The target was a periplasmic divalent cation tolerance protein from Pseudomonadota: MPDDILIVLTTHPEREGAERLAEKLVQKKLAACVNILGRMTSIYPWKGRIERGEEHQMVIKTSTRRYAELEALVRREHPYELPEILTLPVIGGLIEYLDWIQTCTD

The starting binder was an antibody Fv, numbered sequentially along each chain: VH: EVQLVESGGGLVQPGRSLRLSCAASGFTINESALHWVRQAPGKGLEWVSGISARAALIDYADSVKGRFTISRDNAKNSLYLQMNSLRAEDTALYYCAKREKKGPYTAPFMKYWGQGTLVTVSS VL: DIQMTQSPSSLSASVGDRVTITCRASQSIGKMLNWFQHKPGKAPKLLIYGADNLESGVPSRFSGSGSGTDFTLTISSLQPEDFATYYCQQNVGLLGNTFGQGTKLEIK

Backbone model:
Amino acid sequence: MPDDILIVLTTHPEREGAERLAEKLVQKKLAACVNILGRMTSIYPWKGRIERGEEHQMVIKTSTRRYAELEALVRREHPYELPEILTLPVIGGLIEYLDWIQTCTD
Amino acid sequence: EVQLVESGGGLVQPGRSLRLSCAASGFTINESALHWVRQAPGKGLEWVSGISARAALIDYADSVKGRFTISRDNAKNSLYLQMNSLRAEDTALYYCAKREKKGPYTAPFMKYWGQGTLVTVSS
Amino acid sequence: DIQMTQSPSSLSASVGDRVTITCRASQSIGKMLNWFQHKPGKAPKLLIYGADNLESGVPSRFSGSGSGTDFTLTISSLQPEDFATYYCQQNVGLLGNTFGQGTKLEIK
């Protein structure tokens, strides 16, 4: 079972900032791969109003054992006080790809 | 009216300690990162330390690491800087500052500043 | 740690002049850069955020440009109230937001 593999979702207000964060994650072996999606609109409530923001979705492929250190780096290198950091367990996949993620985050 | 008021500055000898306070009024600090910024005489602005809303993230400039401790008391709506082992180069006007927060989004700049409290470290 | 270096350290100019102040980051910061104006006895005042966005209430004679490591603040026609010290500040993370050493703009 791939219980040791996570998808981590976070966002970033600027593409270049997302790229900088992604490079640090990969360089420190906290992620095997980071996808950075195109600009999107976020719609959310704040103090009784519906607010809008523009940002980029980041999809991070990593191992469970690196998550705590990954979270810490994202918090330190992110401009938001409360960045989105959500985890999704990977319940299966191509075995060689899952093994590659483990190797990159070892 | 949103106000930040620093206090606790004064004249101290090298090696001694001081504790600075920053009291907020007109808003609650419990959802905001807070910062200390200083300016030595004839010098520029220097970021000193910061603390996130729940104190889960704390950081210091290298020049003060190990000697200064930032803390917050959200119930008293206050920020603190404990300054130990003071040196002459710590002489400065100390500002507290905060960013505006809009849900998870944080303004990209320190919007609110106090007037500063002067710390003089002299033999 | 991201170091910010401003140039020049000081500048003398006359009312009506066009002035340019530069800031260089020790590593790429995208457009995560702010410009502040600071006058003695007052708190710093934000002019530009995100490298090139003018803050509300700031005169249009101020402008910013740049991305990556090199940034510029321009005042197109200097006014008497613009004599001050100007700082850039990187805004990469929530904390650790280092300033440049400042550029003092003086009356000629």
């Amino acid at each position: 079972m791939p219980d040791d593999i996570l998808i981590v979702l976070t966002t970033h207000p600027e593409r270049e900032g997302a790229e900088r964060l992604a490079e640090k994650l990969v360089q420190k072996k906290l992620a095997a791969c980071v996808n950075i999606l195109g600009r999107m609109t976020s719609i959310y409530p704040w103090k009784g109003r519906i607010e809008r923001g523009e940002e980029h979705q980041m999809v991070i492929k990593t191992s469970t054992r690196r998550y705590a250190e990954l979270e810490a780096l994202v918090r330190r290198e992110h401009p938001y006080e409360l960045p989105e950091i959500l985890t999704l367990p990977v319940i299966g996949g191509l075995i060689e790809y899952l093994d590659w993620i483990q190797t990159c985050t070892d | 009216e949103v106000q930040l008021v620093e206090s606790g500055g004064g004249l101290v000898q090298p090696g001694r300690s001081l504790r600075l306070s920053c009291a907020a009024s007109g808003f609650t600090i419990n959802e905001s990162a807070l910062h200390w910024v200083r300016q030595a005489p004839g010098k520029g602005l220097e970021w000193v330390s910061g603390i996130s809303a729940r104190a889960a993230l704390i950081d210091y400039a290298d020049s003060v690491k190990g000697r200064f401790t930032i803390s917050r008391d959200n119930a008293k709506n206050s920020l603190y800087l404990q300054m130990n082992s003071l040196r002459a180069e710590d002489t400065a006007l100390y500002y507290c500052a905060k960013r505006e927060k809009k849900g998870p989004y944080t303004a990209p700049f320190m919007k609110y500043w106090g007037q500063g409290t002067l710390v003089t470290v002299s033999s | 740690d991201i170091q910010m270096t401003q140039s020049p350290s000081s500048l003398s100019a006359s009312v009506g002049d066009r002035v340019t102040i530069t800031c260089r980051a020790s590593q790429s910061i995208g457009k995560m850069l702010n410009w502040f104006q600071h006058k003695p006895g007052k708190a710093p005042k934000l002019l530009i955020y995100g490298a090139d966005n003018l803050e509300s209430g700031v005169p249009s004679r101020f402008s910013g440009s740049g991305s990556g490591t090199d940034f510029t603040l321009t005042i197109s026609s200097l006014q008497p109230e613009d004599f001050a010290t100007y700082y850039c500040q990187q805004n990469v993370g929530l904390l650790g937001n280092t300033f440049g050493q400042g550029t003092k703009l003086e009356i000629k």

The site on the target spanned strand residues Y44, W46, E51 and E55, the loop from H78 to L82, and a stretch of loop and helix carrying E14, E16, R20, K24 and R75 to E77. Heavy CDR-H3 lay against the strands and Y80, while CDR-H2 reached R76 and E81. Light CDR-L1 sat near E16 and R20, and CDR-L3 met H78 and E81. All structures and binding effects described here were predicted by computation, and none was measured in a laboratory.

The first candidate was light G93→K in CDR-L3, where the glycine only brushed target residues R76 to P79. By the model, it was about as likely to bind as the starting design, which remained the running best. The lysine rested against target E77 without forming a salt bridge. Light S28 gained a hydrogen bond to target E16 while heavy Y105 lost one to target S42, so gains and losses may have cancelled.

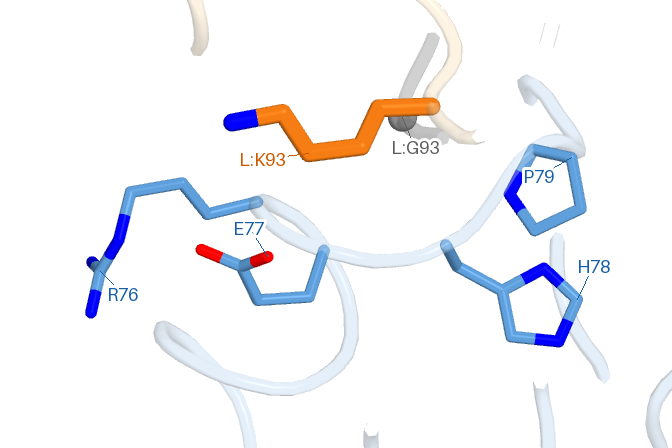
Light G93→K beside target R76 to P79, with the old side chain gray, the new one orange and target residues blue. Here and below, any dashes link polar atoms that lie close in one sampled model; the text follows the consensus of the predictions, so the two can differ.

Heavy A33→R enlarged a CDR-H1 residue that grazed target E81. The substitution was expected to hurt, and the complex could not be placed reliably. Arginine can pair with glutamate, but there may have been no room for so long a side chain.

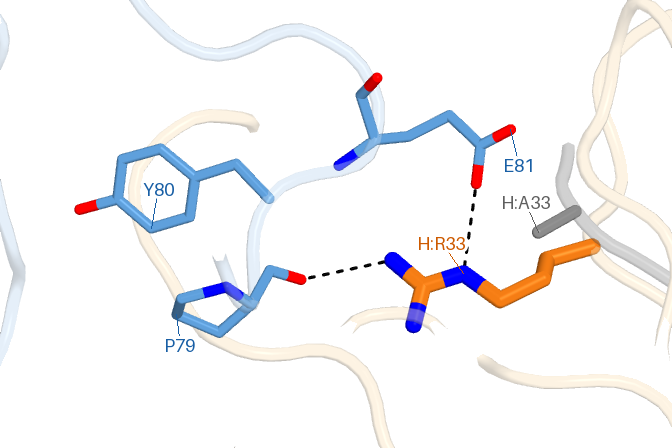
Heavy A33→R with target P79, Y80 and E81.

In CDR-L1, light G30→S replaced a glycine in faint contact with target E16. This candidate was less likely to bind, by the model, and its position on the target was uncertain. The loop may have needed a backbone shape that glycine adopts most easily.

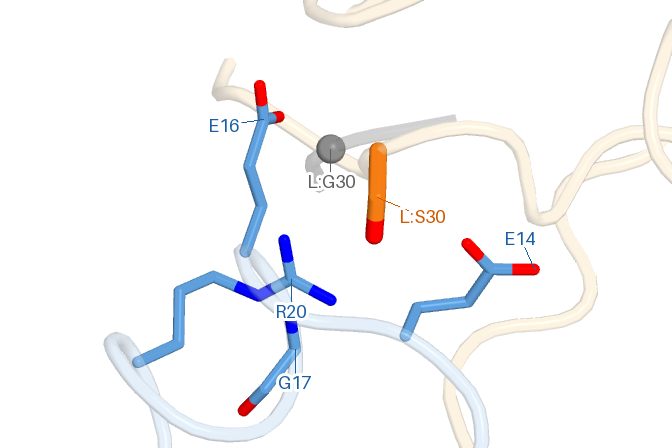
Light G30→S with target E14, E16, G17 and R20.

The next candidate combined heavy A33→S, S52→A and P104→D with light L94→F. Heavy A33 and S52 had skimmed target E81, and heavy P104 had lain against target Y44 and L82. Light L94 had leaned on target E81 and shared a backbone hydrogen bond with H78. Together the substitutions were expected to hurt. No dependable arrangement emerged. A charged aspartate on a hydrophobic patch was a plausible cause, though it was not tested alone.

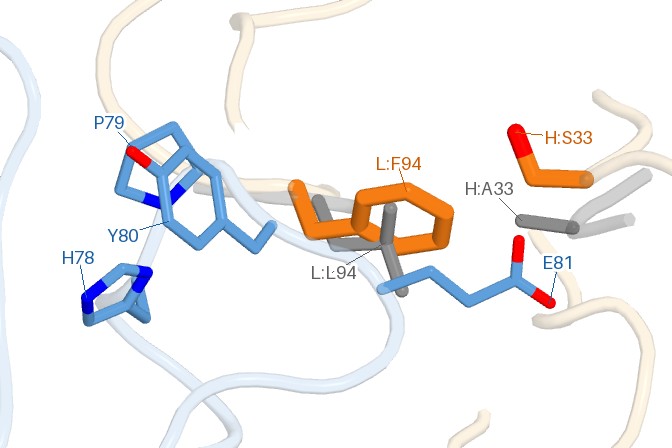
Light L94→F and heavy A33→S with target H78 to E81.

Heavy R54→Y, A56→I and K102→H came together with light V92→P. Heavy R54 and A56 had marginal contact with target E81 and R75, respectively. Heavy K102 had touched target W46 and formed a salt bridge with E51, and light V92 had rested on target R20. The model rated this candidate less likely to bind and left its placement unresolved. Histidine would probably weaken the salt bridge and proline could distort CDR-L3, but the effects could not be separated.

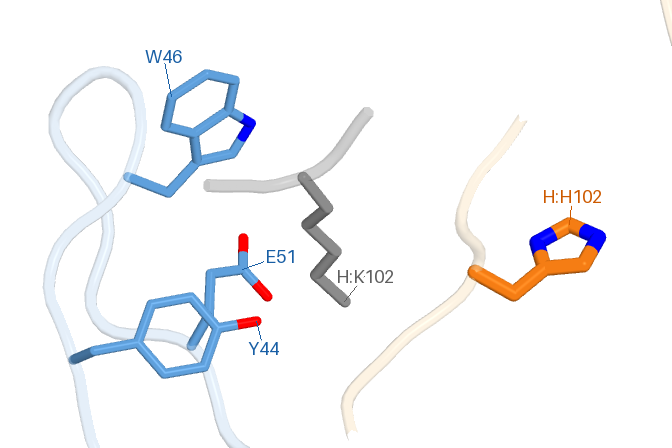
Heavy K102→H, overlaid on the earlier design's pose, with target Y44, W46 and E51.

Light L94→D changed only the leucine that lay against target E81 and bonded to the H78 backbone. It was expected to hurt, and no trustworthy complex resulted. Aspartate would bring a negative charge next to that glutamate while removing nonpolar surface, a likely poor match.

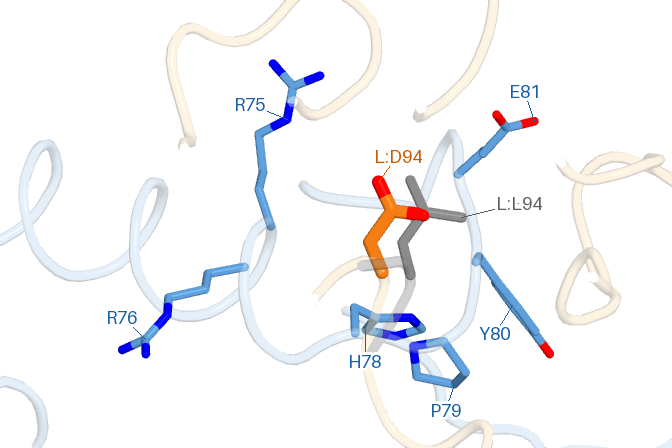
Light L94→D with target R75, R76 and H78 to E81.

Heavy Y105→N replaced a CDR-H3 tyrosine that hydrogen-bonded to target S42 and E55 and nestled among Y44, G53, E55 and Y80. Binding became less likely, by the model, which could not settle on a placement. Asparagine can form hydrogen bonds, but it was probably too small and polar to fill the ring's space.

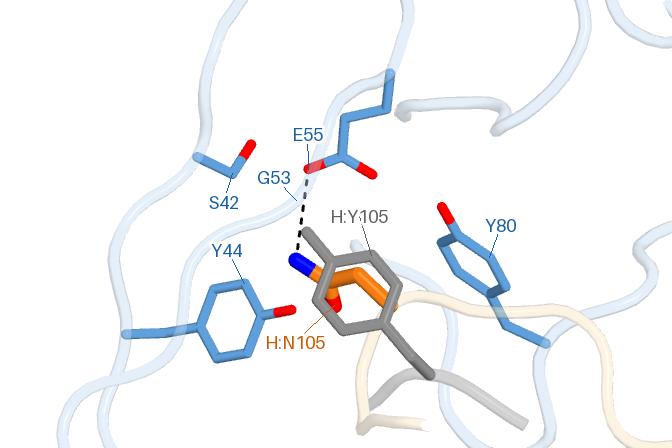
Heavy Y105→N with target S42, Y44, G53, E55 and Y80.

Nearby, heavy G103→V added a branched side chain where glycine had just reached target W46. This substitution was expected to hurt. The predicted complex was too uncertain to interpret, though valine may have crowded the aromatic surface or strained the loop.

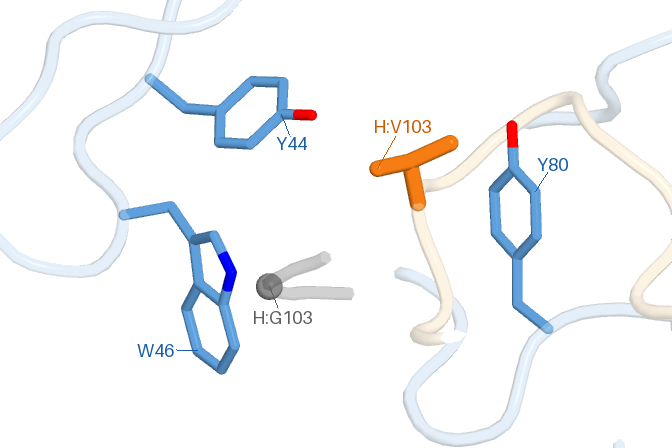
Heavy G103→V, overlaid on the earlier design's pose, with target Y44, W46 and Y80.

Heavy S32→R altered another CDR-H1 residue at the fringe of target E81. By the model, the candidate was less likely to bind than the running best, still the starting design. It had no reliable placement. As at heavy 33, a nearby acid was apparently not enough to accommodate arginine.

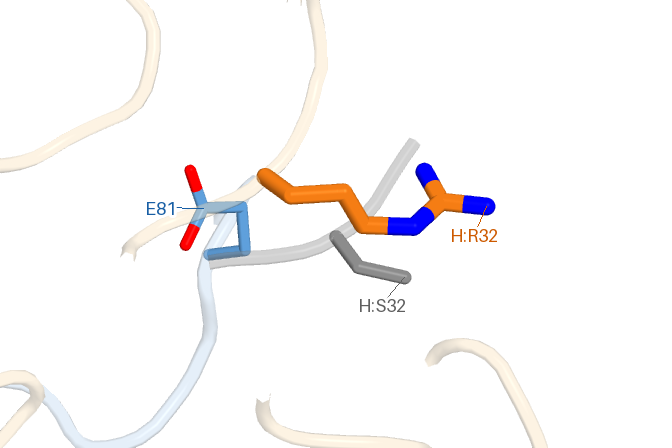
Heavy S32→R with target E81.

Heavy P104→L exchanged the proline lying against target Y44 and L82. It was expected to make little difference and was not kept. Leucine contacted target Y44 and W46 and made a backbone hydrogen bond to Y44, while heavy Y105 gained one to target Y80. Possibly offsetting this, heavy K102 lost its contact with target W46 and its salt bridge to E51, and heavy K101 slipped off target E81.

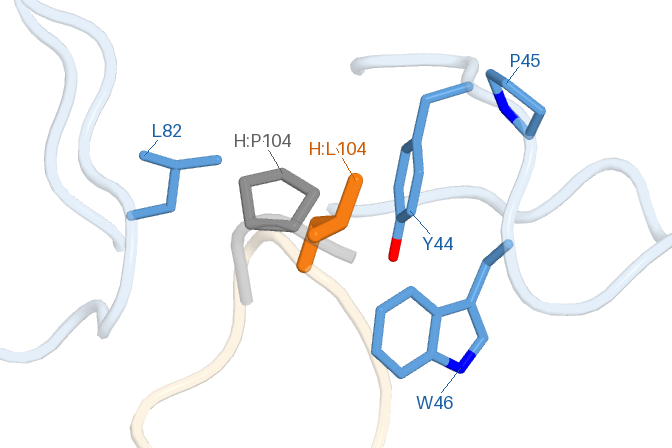
Heavy P104→L with target Y44, P45, W46 and L82.

Another candidate joined heavy G103→A, P104→V and Y105→F with light M32→L. The heavy residues had formed the CDR-H3 tip, running from target W46 across Y44 and L82 to Y80, S42 and E55. Light M32 had touched target G17. The combination was expected to help and became the running best.

Heavy A103 now met target Y44, W46 and E51, and heavy V104 covered Y44, W46 and L82. Heavy F105 gave up the hydroxyl's hydrogen bonds but stayed against target Y44 and Y80, bonding to Y80 through its backbone. Light L32 reached target E14 and P79. Heavy K101 gained a salt bridge to target E81, and heavy K102 traded its E51 salt bridge for a backbone hydrogen bond to W46. A closer nonpolar fit to the target's aromatic rings was a likely reason, although no single substitution could be credited.

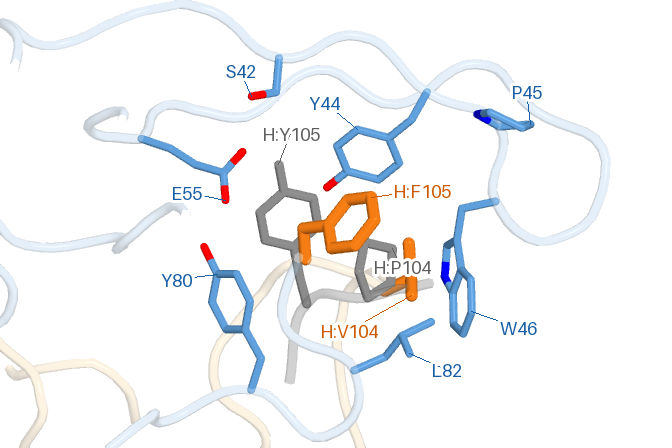
Heavy Y105→F and P104→V with target S42, Y44, P45, W46, E55, Y80 and L82.

Light G93→K was then tried on this running best, where the glycine again skirted target R76 to P79. Here it was expected to hurt. The lysine formed a salt bridge with target E77 but approached the similarly charged K24. Heavy K101 also lost its salt bridge to target E81, and heavy A103 its contact with E51. These costs may have outweighed the new pairing.

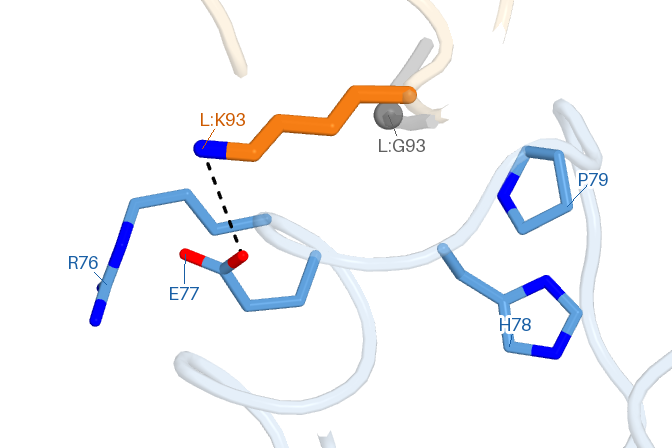
Light G93→K with target R76, E77, H78 and P79.

Heavy F105→M replaced the ring that sat against target Y44 and Y80. This candidate was far less likely to bind, by the model. Methionine still reached both tyrosines and also target E55, but the backbone hydrogen bond to Y80 was absent. Taken with the asparagine result, this suggested that the position needed a flat, rigid ring and that hydrophobicity alone was insufficient.

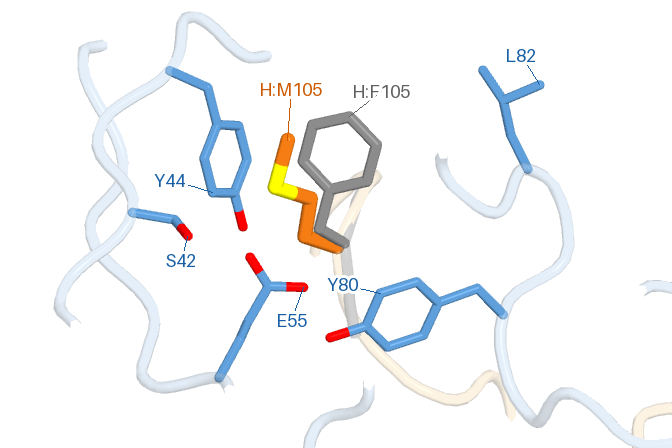
Heavy F105→M with target S42, Y44, E55, Y80 and L82.

At the base of CDR-H3, heavy R99→G removed a side chain with no consistent target contact. The substitution was expected to help and was carried into the running best. Glycine made no steady contact either. Around target E81, heavy A53 gained a contact, while heavy A33 lost a backbone hydrogen bond and heavy K101 its salt bridge. These shifts did not explain the result; removing bulk may have let the loops settle more comfortably.

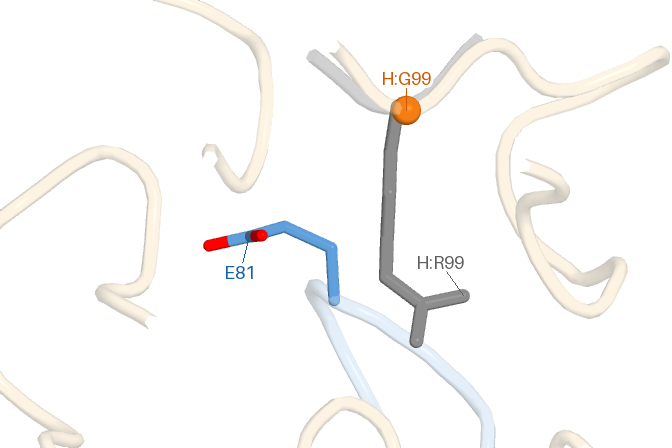
Heavy R99→G with target E81.

Heavy L57→N, V104→S and F105→Y were combined with light G30→W. Heavy L57 had rested on target R75 and R76, heavy V104 on Y44, W46 and L82, and heavy F105 on Y44 and Y80. Light G30 had only skimmed target E14 and E16. The set was expected to hurt greatly, and no credible placement was found. Making nonpolar contacts more polar and replacing a glycine with tryptophan could both have contributed. Tyrosine at heavy 105 had been accommodated in the starting design.

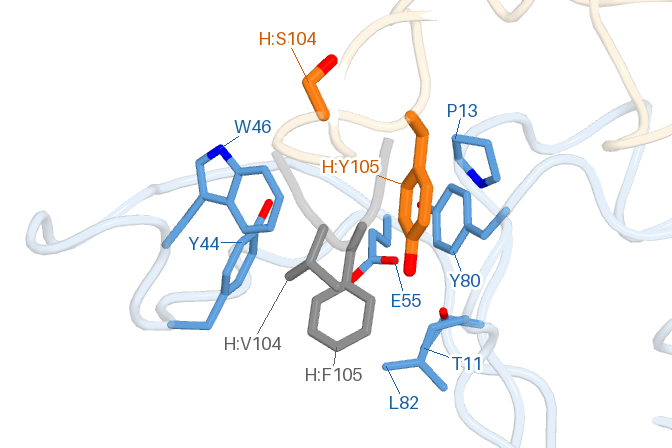
Heavy F105→Y and V104→S, overlaid on the earlier design's pose, with target residues including Y44, W46, Y80 and L82.

Heavy L57→Y changed just the CDR-H2 leucine lying along target R75 and R76. By the model, it made binding less likely. Tyrosine touched target R76 and hydrogen-bonded to its backbone, but contact with R75 disappeared, as did a salt bridge between heavy D59 and target R76. The larger ring may have disturbed that arginine.

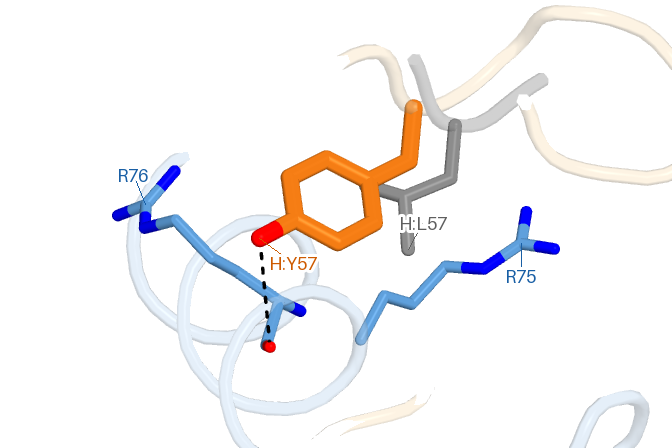
Heavy L57→Y with target R75 and R76.

Light G93→K was applied to the running best that carried heavy R99→G, again replacing a glycine at the edge of target R76 to P79. This time it was expected to help, and it was kept. The lysine once more formed a salt bridge with target E77 and lay near K24, but no contacts were lost elsewhere. The heavy K101 salt bridge had already gone with heavy R99→G, so the lysine may have offered the same benefit at less cost.

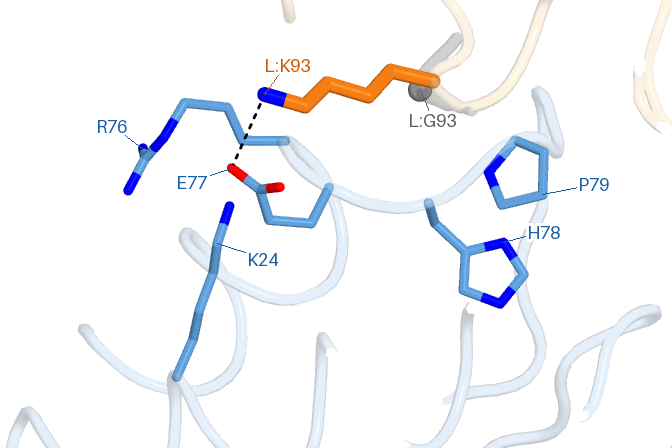
Light G93→K with target K24 and R76 to P79.

That candidate was the best overall, carrying heavy R99→G, G103→A, P104→V and Y105→F with light M32→L and G93→K. By the model, it was far more likely to bind than the starting design, and its interface was predicted with confidence.

Its sequence was: VH: EVQLVESGGGLVQPGRSLRLSCAASGFTINESALHWVRQAPGKGLEWVSGISARAALIDYADSVKGRFTISRDNAKNSLYLQMNSLRAEDTALYYCAKGEKKAVFTAPFMKYWGQGTLVTVSS VL: DIQMTQSPSSLSASVGDRVTITCRASQSIGKLLNWFQHKPGKAPKLLIYGADNLESGVPSRFSGSGSGTDFTLTISSLQPEDFATYYCQQNVKLLGNTFGQGTKLEIK

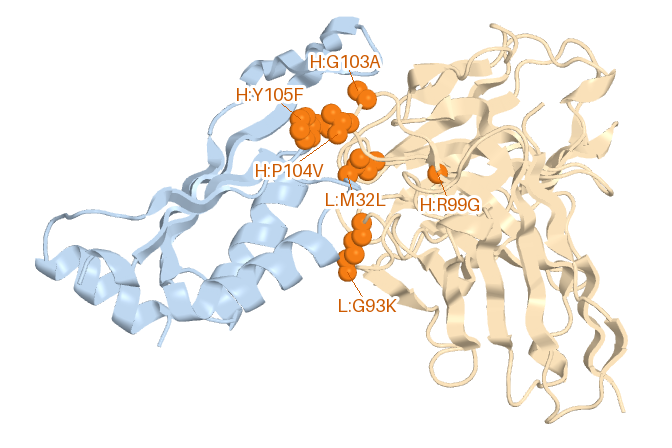
The whole final complex, with the target pale blue, the binder pale orange and side chains that differ from the start as orange spheres.

Against this target, the predictions favored a nonpolar CDR-H3 tip over target Y44, W46, Y80 and L82: a small alanine at heavy 103, a hydrophobic residue such as valine at 104 and an aromatic ring at 105. Backbone hydrogen bonds from heavy A53, K102 and F105 and light L94 held target E81, W46, Y80 and H78, respectively. Leucine suited heavy 57 along target R75 and R76 and light 94 beside E81, and at light 32 it lay against E14 and P79. Glycine was preferred to arginine at heavy 99, and lysine at light 93, paired with target E77, was favored only once that change was present.

The predictions disfavored arginine at heavy 32 or 33, valine at heavy 103, nonaromatic residues at heavy 105, tyrosine at heavy 57, aspartate at light 94 and even serine in place of light G30. Fit to the aromatic patch appeared to matter more than any particular salt bridge.